# Side-chain swaps in an antibody against a MazG domain protein

The target was the NTP pyrophosphohydrolase MazG putative catalytic core domain-containing protein from Pasteurellaceae.

Target sequence: MKQLIQQIEQWAEDRNIINGSTVQKQIFKLSEEVGELFSGHNKNDTDKIRDSVGDSVVVLTNLCKMLNIEETLYDTYLDSDYIYEEDNVFNADEHLFWILRFLGFLSDYGVPEAEKVYPESVNMIFYNLMRYCRAKEIDIIDCTRFAYDQIKDRKGKMIDGVFVKEEDL

Starting antibody Fv, numbered sequentially along each chain: VH: QVQLVQSGAEVKKPGASVKVSCKAFGYTFIVGELHWVRQAPGQGLEWVGWIKPRRGETRYAQKFQGRVTMTRDTSISTAYMELSRLRSDDTAVYYCARLAPPEYGYNKDYWGQGTMVTVSS VL: DIQMTQSPSSVSASVGDRVTIACQASQRLLGELNWYQQRPGKAPQLLIYKTSSLQSGVPSRFSGSGSGTDFTLTINSLQPEDFATYYCQQSLFSPVTFGGGTKLEIK

In silico complex, binder last:
């Protein structure tokens, strides 16, 4: 996981995503991927779940880099793997509700002081995404690797803060 | 079984510092957060801050910024809170606690027994 | 910071009474409001989490309700062991904040 996060960060730097996009645009992209995750969940479409999980981790990695919290992302991964002795909530639905709740806090852009909770919200979306994957017996590392492999050689340029693939130019 | 055991009561003069310890038992000390909460005699609960033992990352209540330092020694599963430039209104019981944050999907708190710190001339 | 306003600050009641304690937050908590019980000389204990969920071992005479910014702790049929101070608390956002407390005294 740590190496994949570093590779995604380097990919985003190399494509000028970190400086050429905005936190708001990455929040909208995350909202799209979370919407696809919910769609896959509701339909029991495992391929859609896996694809949206991987794409969500890519966007979360970009957000963490933009918010200068990339050092805590891997620590959040490690904390998500721990099970407390009295904890046993293997409830995938509850993790999705938490993802939605924290995504809601990210949706307060333009509200004074709203950005103060963004670092915690991004980390907790990632935490709950990892716990969702555990509940569904999905390997989030595999999903993330697949998403990175699809984007690592992608060509294109930034247009109005959005990365546009070469084939769409 | 999870248990948090704190150091004993302390009496200090104004202007001194105090360092309270909190030893953790029965869980993986480096996971999550350990919180410090104080309570002055006859008063309510006041959050002082937290430490994440894995890297020693801290967050302090604004009221305590510049006076409080939270540290840990992971080799002995022990957290520390040091409060400097003590005043009489720092007289309180100081608790360490592992609070159950809602976002971690669990619902159990563990509190230390409290450490009375008395600041008097 | 999220301000947590509890009322009343104290209540005198008899065994068997119904007691209601209110907590108002300065912003929405999405139902992530906790209640703590603190007996004299003891550390606080989590009583209710997520507005209405009882902690393991808490008697069913305790209940919590509320939404948005307004939350309520209710004790039905008050017992002598319920003599304590009660705090509402949120930890959804930093800093963690507590209500001012409600001291419940037995007549």
């Amino acid at each position: 996981m740590k190496q994949l996060i570093q590779q995604i960060e380097q990919w985003a730097e190399d494509r000028n995503i970190i400086n050429g996009s905005t936190v708001q645009k990455q929040i909208f992209k995350l909202s799209e991927e979370v919407g696809e995750l919910f769609s896959g969940h509701n339909k029991n479409d495992t391929d859609k779940i896996r694809d949206s999980v991987g794409d969500s981790v890519v966007v979360l990695t970009n957000l963490c880099k933009m918010l200068n919290i990339e050092e805590t992302l891997y620590d959040t991964y490690l904390d998500s793997d721990y099970i407390y002795e009295e904890d046993n909530v293997f409830n995938a639905d509850e993790h999705l509700f938490w993802i939605l709740r924290f995504l809601g806090f990210l949706s307060d852009y333009g509200v004074p002081e709203a950005e103060k909770v963004y670092p915690e919200s991004v980390n907790m979306i990632f935490y709950n995404l990892m716990r969702y994957c555990r509940a569904k017996e999905i390997d989030i590392i595999d999903c993330t690797r697949f998403a990175y492999d699809q984007i690592k050689d992608r060509k294109g340029k930034m247009i109005d803060g959005v990365f546009v693939k070469e084939e769409d130019l | 079984q999870v248990q948090l055991v704190q150091s004993g009561a302390e009496v200090k003069k104004p202007g001194a510092s105090v360092k309270v310890s909190c030893k953790a038992f029965g869980y993986t000390f480096i996971v999550g957060e350990l919180h410090w909460v104080r309570q002055a005699p006859g008063q309510g609960l006041e959050w002082v801050g937290w430490i994440k033992p894995r890297r020693g990352e801290t967050r302090y209540a604004q009221k305590f910024q510049g006076r409080v330092t939270m540290t840990r020694d992971t080799s002995i599963s022990t957290a520390y809170m040091e409060l400097s430039r003590l005043r009489s209104d720092d007289t309180a019981v100081y608790y360490c606690a592992r609070l159950a944050p809602p976002e971690y999907g669990y619902n159990k708190d563990y509190w230390g027994q409290g450490t009375m710190v008395t600041v008097s001339s | 910071d999220i301000q947590m306003t509890q009322s009343p600050s104290s209540v005198s009641a008899s065994v068997g009474d119904r007691v209601t304690i209110a907590c108002q937050a300065s912003q929405r908590l999405l139902g992530e409001l906790n209640w703590y019980q603190q007996r004299p000389g003891k550390a606080p204990q989590l009583l209710i989490y997520k507005t209405s969920s009882l902690q393991s071992g808490v008697p069913s005479r305790f209940s919590g309700s509320g939404s948005g910014t307004d939350f309520t702790l209710t004790i039905n049929s008050l017992q002598p062991e319920d003599f304590a101070t009660y705090y509402c608390q949120q930890s959804l956002f930093s800093p963690v904040t507590f209500g001012g407390g409600t001291k419940l005294e037995i007549k």

All structures and binding outcomes here were predicted by computer, and none came from an experiment.

1. The first swap was V to H at heavy position 31, and its predicted effect on binding was unfavorable. This CDR-H1 valine had rested against target D79 and Y82, whereas the mutant could not be placed reliably. The larger, more polar ring may have fitted poorly. The starting design remained the baseline.

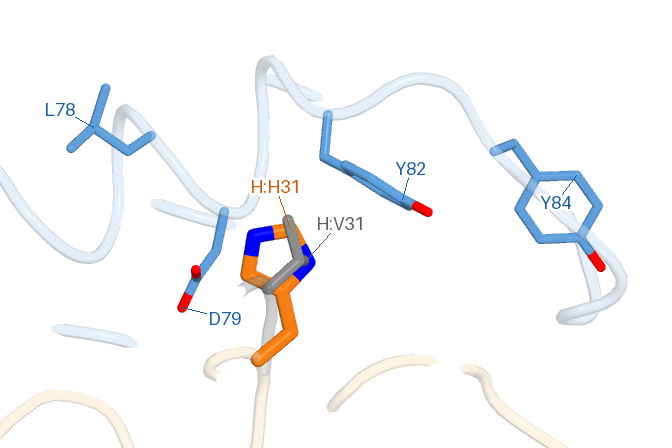
V to H at heavy 31 near target D79 and Y82, with the old side chain gray, the new one orange and target residues blue. Each close-up shows one of several predicted models, with close polar atoms joined by dashes; the text goes by what most predictions agree on, which may be fewer bonds.

2. This mutant combined V to I at heavy position 31 with Y to F at heavy position 104. Predicted affinity stayed about the same, and neither swap was kept. Isoleucine preserved valine's contacts, while the CDR-H3 ring still met target Y127 and added M124. Both conservative changes seemed tolerated.

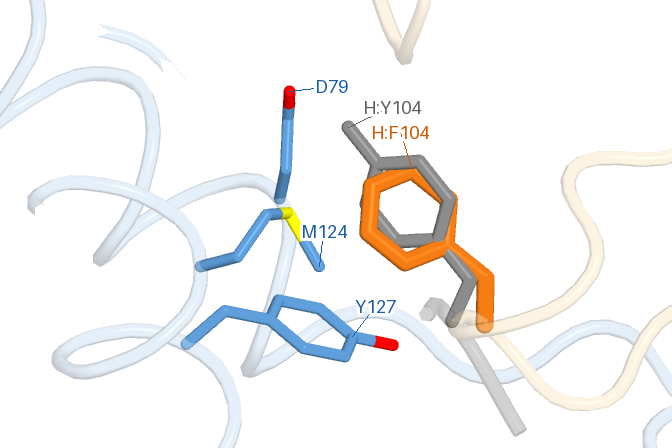
Y to F at heavy 104, with target D79, M124 and Y127.

3. With E to D at light position 32 and F to L at light position 93, the antibody's hold was expected to loosen. The glutamate had touched target W98, and the phenylalanine target F105 and V117. No dependable pose emerged, and the pair was dropped. Either smaller side chain might have fallen short of its partners.

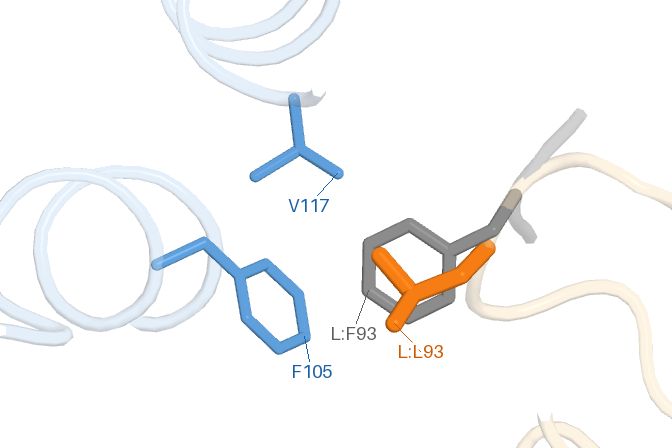
F to L at light 93, with target F105 and V117.

4. Swapping G to D at heavy position 26 left predicted binding about level with the baseline. Glycine had only grazed target E85, and aspartate found no stable partner. Heavy T28 lost a backbone hydrogen bond to target Y82, apparently at little cost. The swap was not retained.

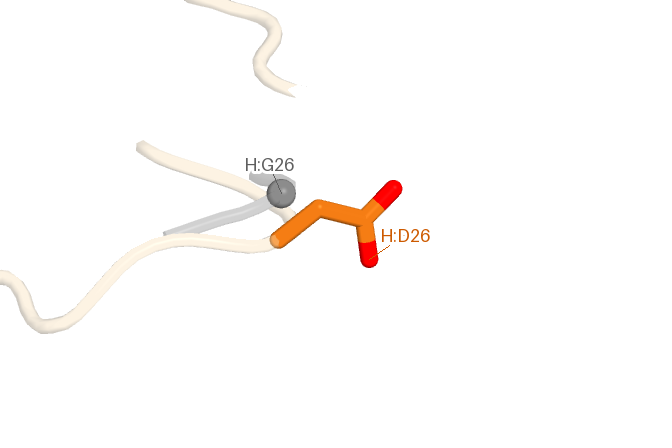
G to D at heavy 26, with no target residue near enough to draw.

5. With P to R at heavy position 101, computed binding came out stronger, and this mutant became the baseline. Neither residue contacted the target steadily. Elsewhere, heavy Y104 gained packing against target M124, and heavy T28 lost its hydrogen bond to target Y82. Replacing proline may have let CDR-H3 settle differently, but the contacts gave no clear explanation.

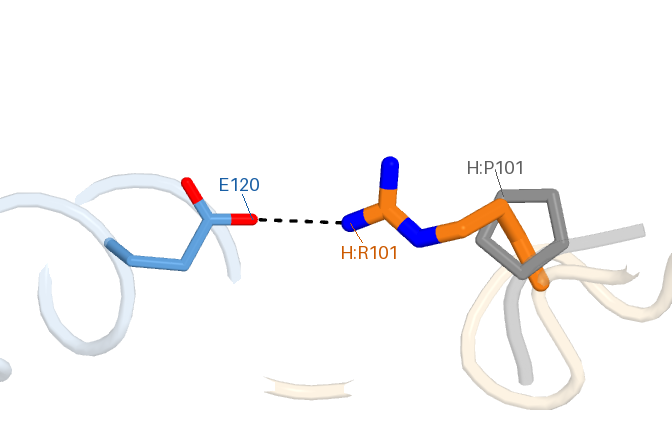
P to R at heavy 101, with target E120.

6. After Y to N at heavy position 106, the modelled interaction was essentially unaffected. Asparagine kept the contact with target D87 but gave up Y84, suggesting that this CDR-H3 ring was dispensable. The baseline stood.

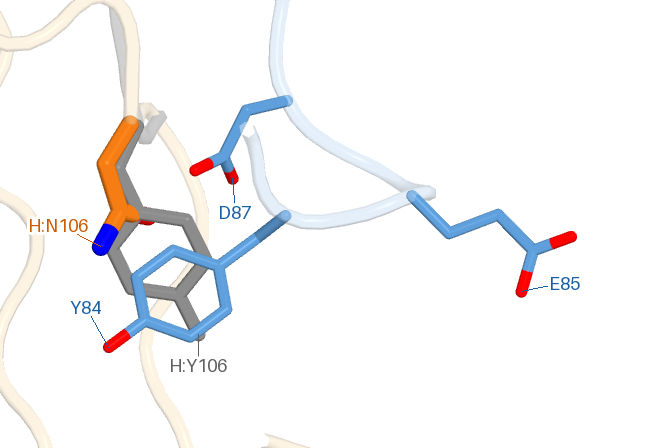
Y to N at heavy 106, with target Y84, E85 and D87.

7. Pairing Y to F at heavy position 104 with E to T at light position 32 had a roughly neutral predicted effect. Phenylalanine kept its packing and added a backbone hydrogen bond to target Y127. Threonine still touched target W98 but lacked the salt bridge that glutamate made to target R101 in this baseline. Several other CDR-H3 contacts disappeared, so gains and losses may have cancelled. Neither swap was kept.

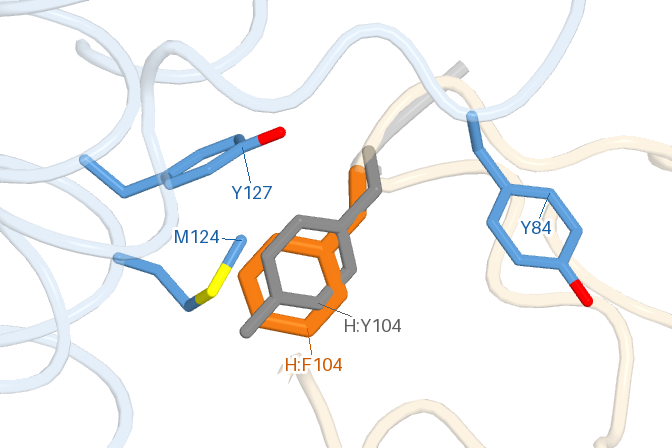
Y to F at heavy 104, with target Y84, M124 and Y127.

8. The next mutant carried Y to F at heavy position 106 and F to G at light position 93. Predicted affinity fell steeply, and both were discarded. The complex had no trustworthy pose. Glycine removed the ring that had lain against target F105, V117 and E120, a plausible cause, although this pair could not separate the two effects.

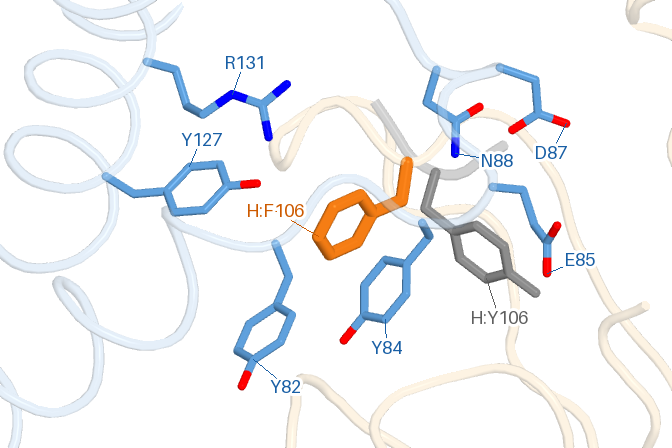
Y to F at heavy 106, with target residues including Y84 and D87.

9. Given Y to F at light position 49 and L to F at light position 92, the antibody's grip was predicted to hold steady. The framework tyrosine had only brushed target N88. In CDR-L3, the new ring added target W98 to leucine's partners, F102 and F105, while heavy Y110 lost a hydrogen bond to target E86. The extra packing brought no net advantage, and the baseline stayed.

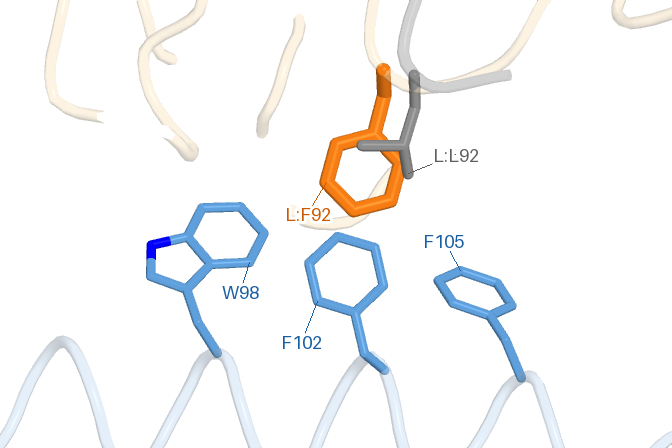
L to F at light 92, with target W98, F102 and F105.

10. Together, E to K at heavy position 57 and Y to R at heavy position 104 made the antibody a stronger predicted binder, and both entered the baseline. The CDR-H2 glutamate had scarcely reached target T72, whereas lysine formed a salt bridge with target E71. Arginine kept tyrosine's contacts with target M124 and Y127. The pose shifted, and heavy K52 replaced heavy R54 in a salt bridge to target D79. Positive charge plausibly suited this acidic stretch, but this mutant isolated neither swap.

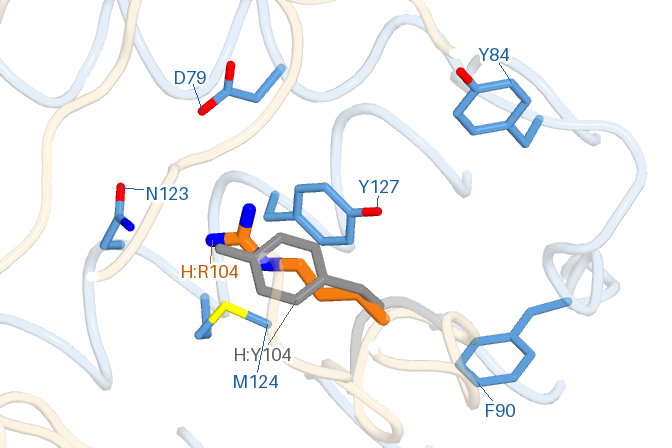
Y to R at heavy 104, with target residues including D79, M124 and Y127.

11. With K to T at heavy position 57 and R to S at light position 28, computed binding came out weaker than the baseline. Salt bridges to target E71 and D108, respectively, vanished, as did the arginine's packing against target F105. The short, neutral replacements found no lasting partners and were rejected.

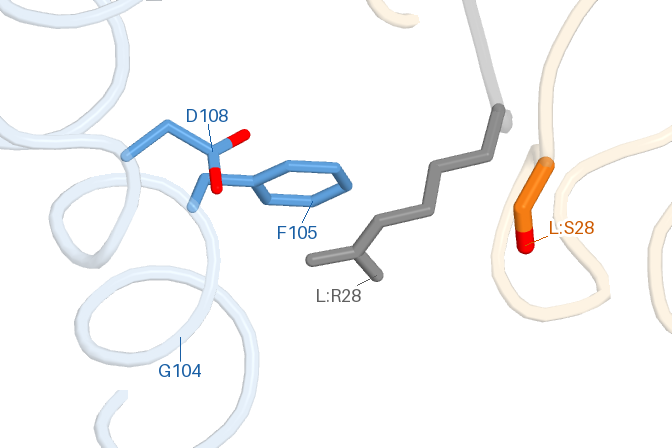
R to S at light 28, with target G104, F105 and D108.

12. Made alone, Y to F at heavy position 106 left the modelled interaction much as before and was not adopted. The ring traded target E86 and D87 for Y84. This tolerance pointed to light G93 as the likelier problem in mutant 8, though the baselines differed.

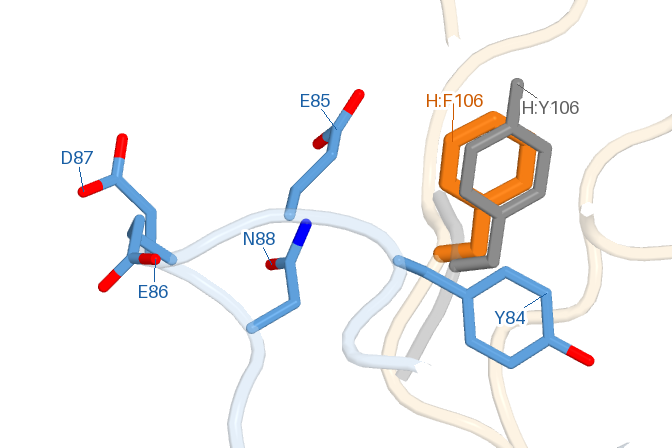
Y to F at heavy 106, with target Y84 through N88.

13. For R to S at light position 28 alone, the predicted effect was unfavorable, so arginine stayed. Serine again lost target F105 and D108. Arginine probably suited this CDR-L1 site because its long side chain could lie against the ring while its charged tip reached the aspartate.

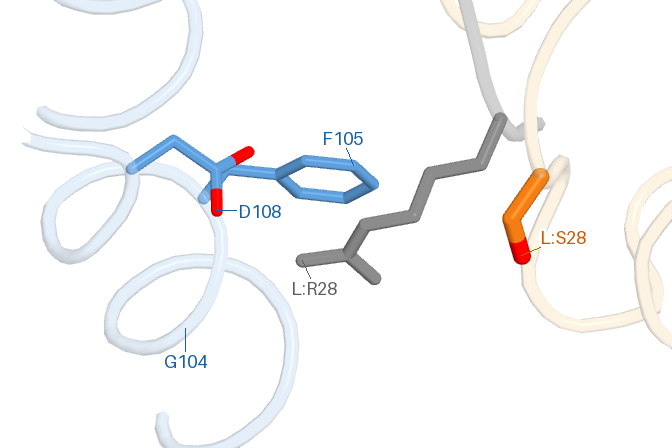
R to S at light 28, with target G104, F105 and D108.

14. This mutant swapped R to Y at heavy position 104, and predicted affinity rose, giving a new baseline. The restored tyrosine added target I83 to M124 and Y127, a hydrophobic group that likely suited a ring. Heavy G32 gained a backbone hydrogen bond to target Y82 and heavy R54 regained target D79, although heavy K57 lost target E71. Only heavy K57 now distinguished this design from mutant 5, so the lysine could be credited with the gain over that design.

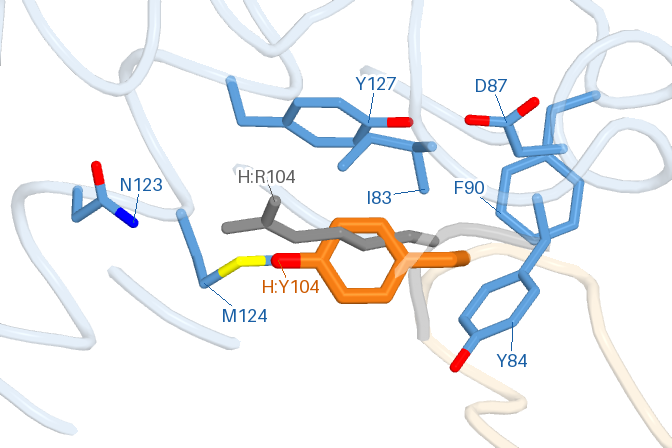
R to Y at heavy 104, with target residues including I83, M124 and Y127.

15. With Y to F at heavy position 106 on this baseline, the antibody's hold was expected to change little. Tyrosine had packed against target Y84 and E86, while phenylalanine merely skimmed D87. Contacts from this position again seemed to matter little, and tyrosine remained.

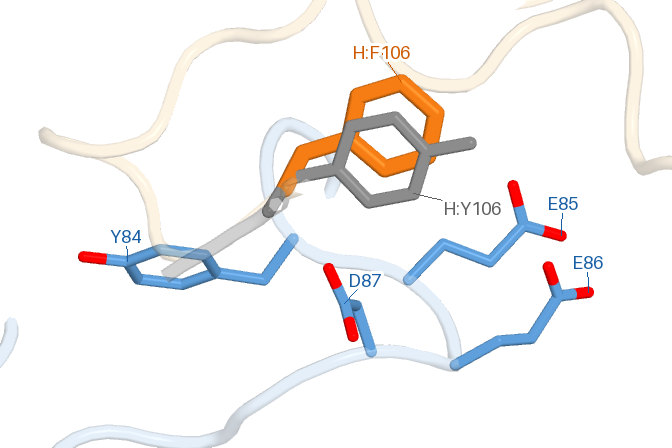
Y to F at heavy 106, with target Y84 through D87.

16. Swapping R to H at heavy position 55 rendered the antibody a weaker predicted binder, and the baseline stood. Arginine had formed salt bridges with target D75 and D79 and leaned on L78. Histidine, shorter and mostly uncharged, managed only a hydrogen bond to D75. Contacts with target Y82 also disappeared, suggesting that the arginine helped seat the surrounding loops.

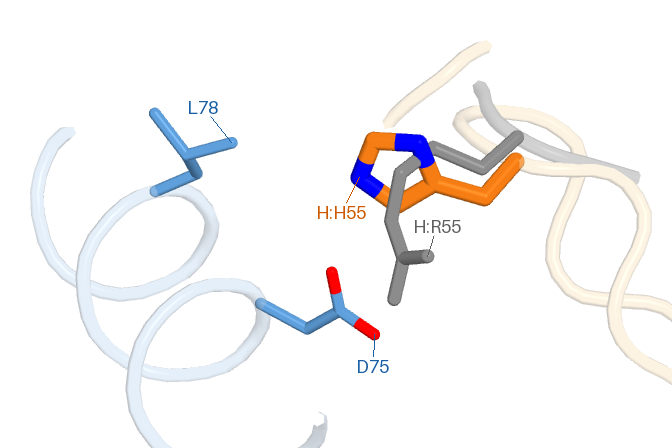
R to H at heavy 55, with target D75 and L78 and the old binder laid onto the new pose.

17. After E to V at heavy position 33, the modelled interaction suffered badly, and the swap was rejected. Glutamate had hydrogen-bonded to target Y84, including a backbone bond, while valine made no persistent contact. The neighboring bond between heavy G32 and target Y82 also broke. The glutamate probably anchored CDR-H1 to this target loop through bonds that a nonpolar side chain could not supply.

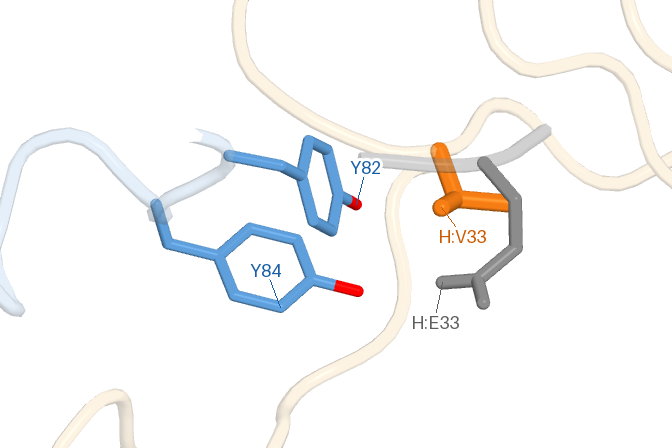
E to V at heavy 33, with target Y82 and Y84.

The best design overall was mutant 14: VH: QVQLVQSGAEVKKPGASVKVSCKAFGYTFIVGELHWVRQAPGQGLEWVGWIKPRRGKTRYAQKFQGRVTMTRDTSISTAYMELSRLRSDDTAVYYCARLARPEYGYNKDYWGQGTMVTVSS VL: DIQMTQSPSSVSASVGDRVTIACQASQRLLGELNWYQQRPGKAPQLLIYKTSSLQSGVPSRFSGSGSGTDFTLTINSLQPEDFATYYCQQSLFSPVTFGGGTKLEIK

It differed from the start by E to K at heavy position 57 and P to R at heavy position 101. Its predicted binding was far better, and its interface was modelled with moderate confidence.

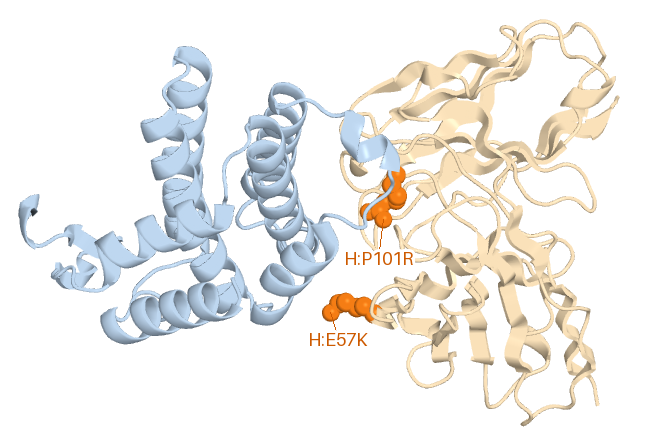
The final complex, with the target pale blue, the antibody pale orange and side chains changed from the start as orange spheres.

The predictions favored long, positive side chains facing the target's acidic helix. In the final model, heavy K52, R54, R55 and K57 paired with target D75 or D79. At the target's Y82 to Y84 loop, they favored a hydrogen-bonding glutamate at heavy 33 and arginine over proline at heavy 101, which ultimately rested against target Y84. Heavy 104 did best with an aromatic ring beside target M124 and Y127, whereas heavy 106 was permissive.

On the light chain, the predictions favored arginine at 28 for target F105 and D108, and accepted leucine or phenylalanine at 92. They probably also favored phenylalanine at 93, though it was changed only in paired swaps. The choices to avoid were histidine at heavy 31 or 55, serine at light 28, and especially valine at heavy 33 and, by inference, glycine at light 93.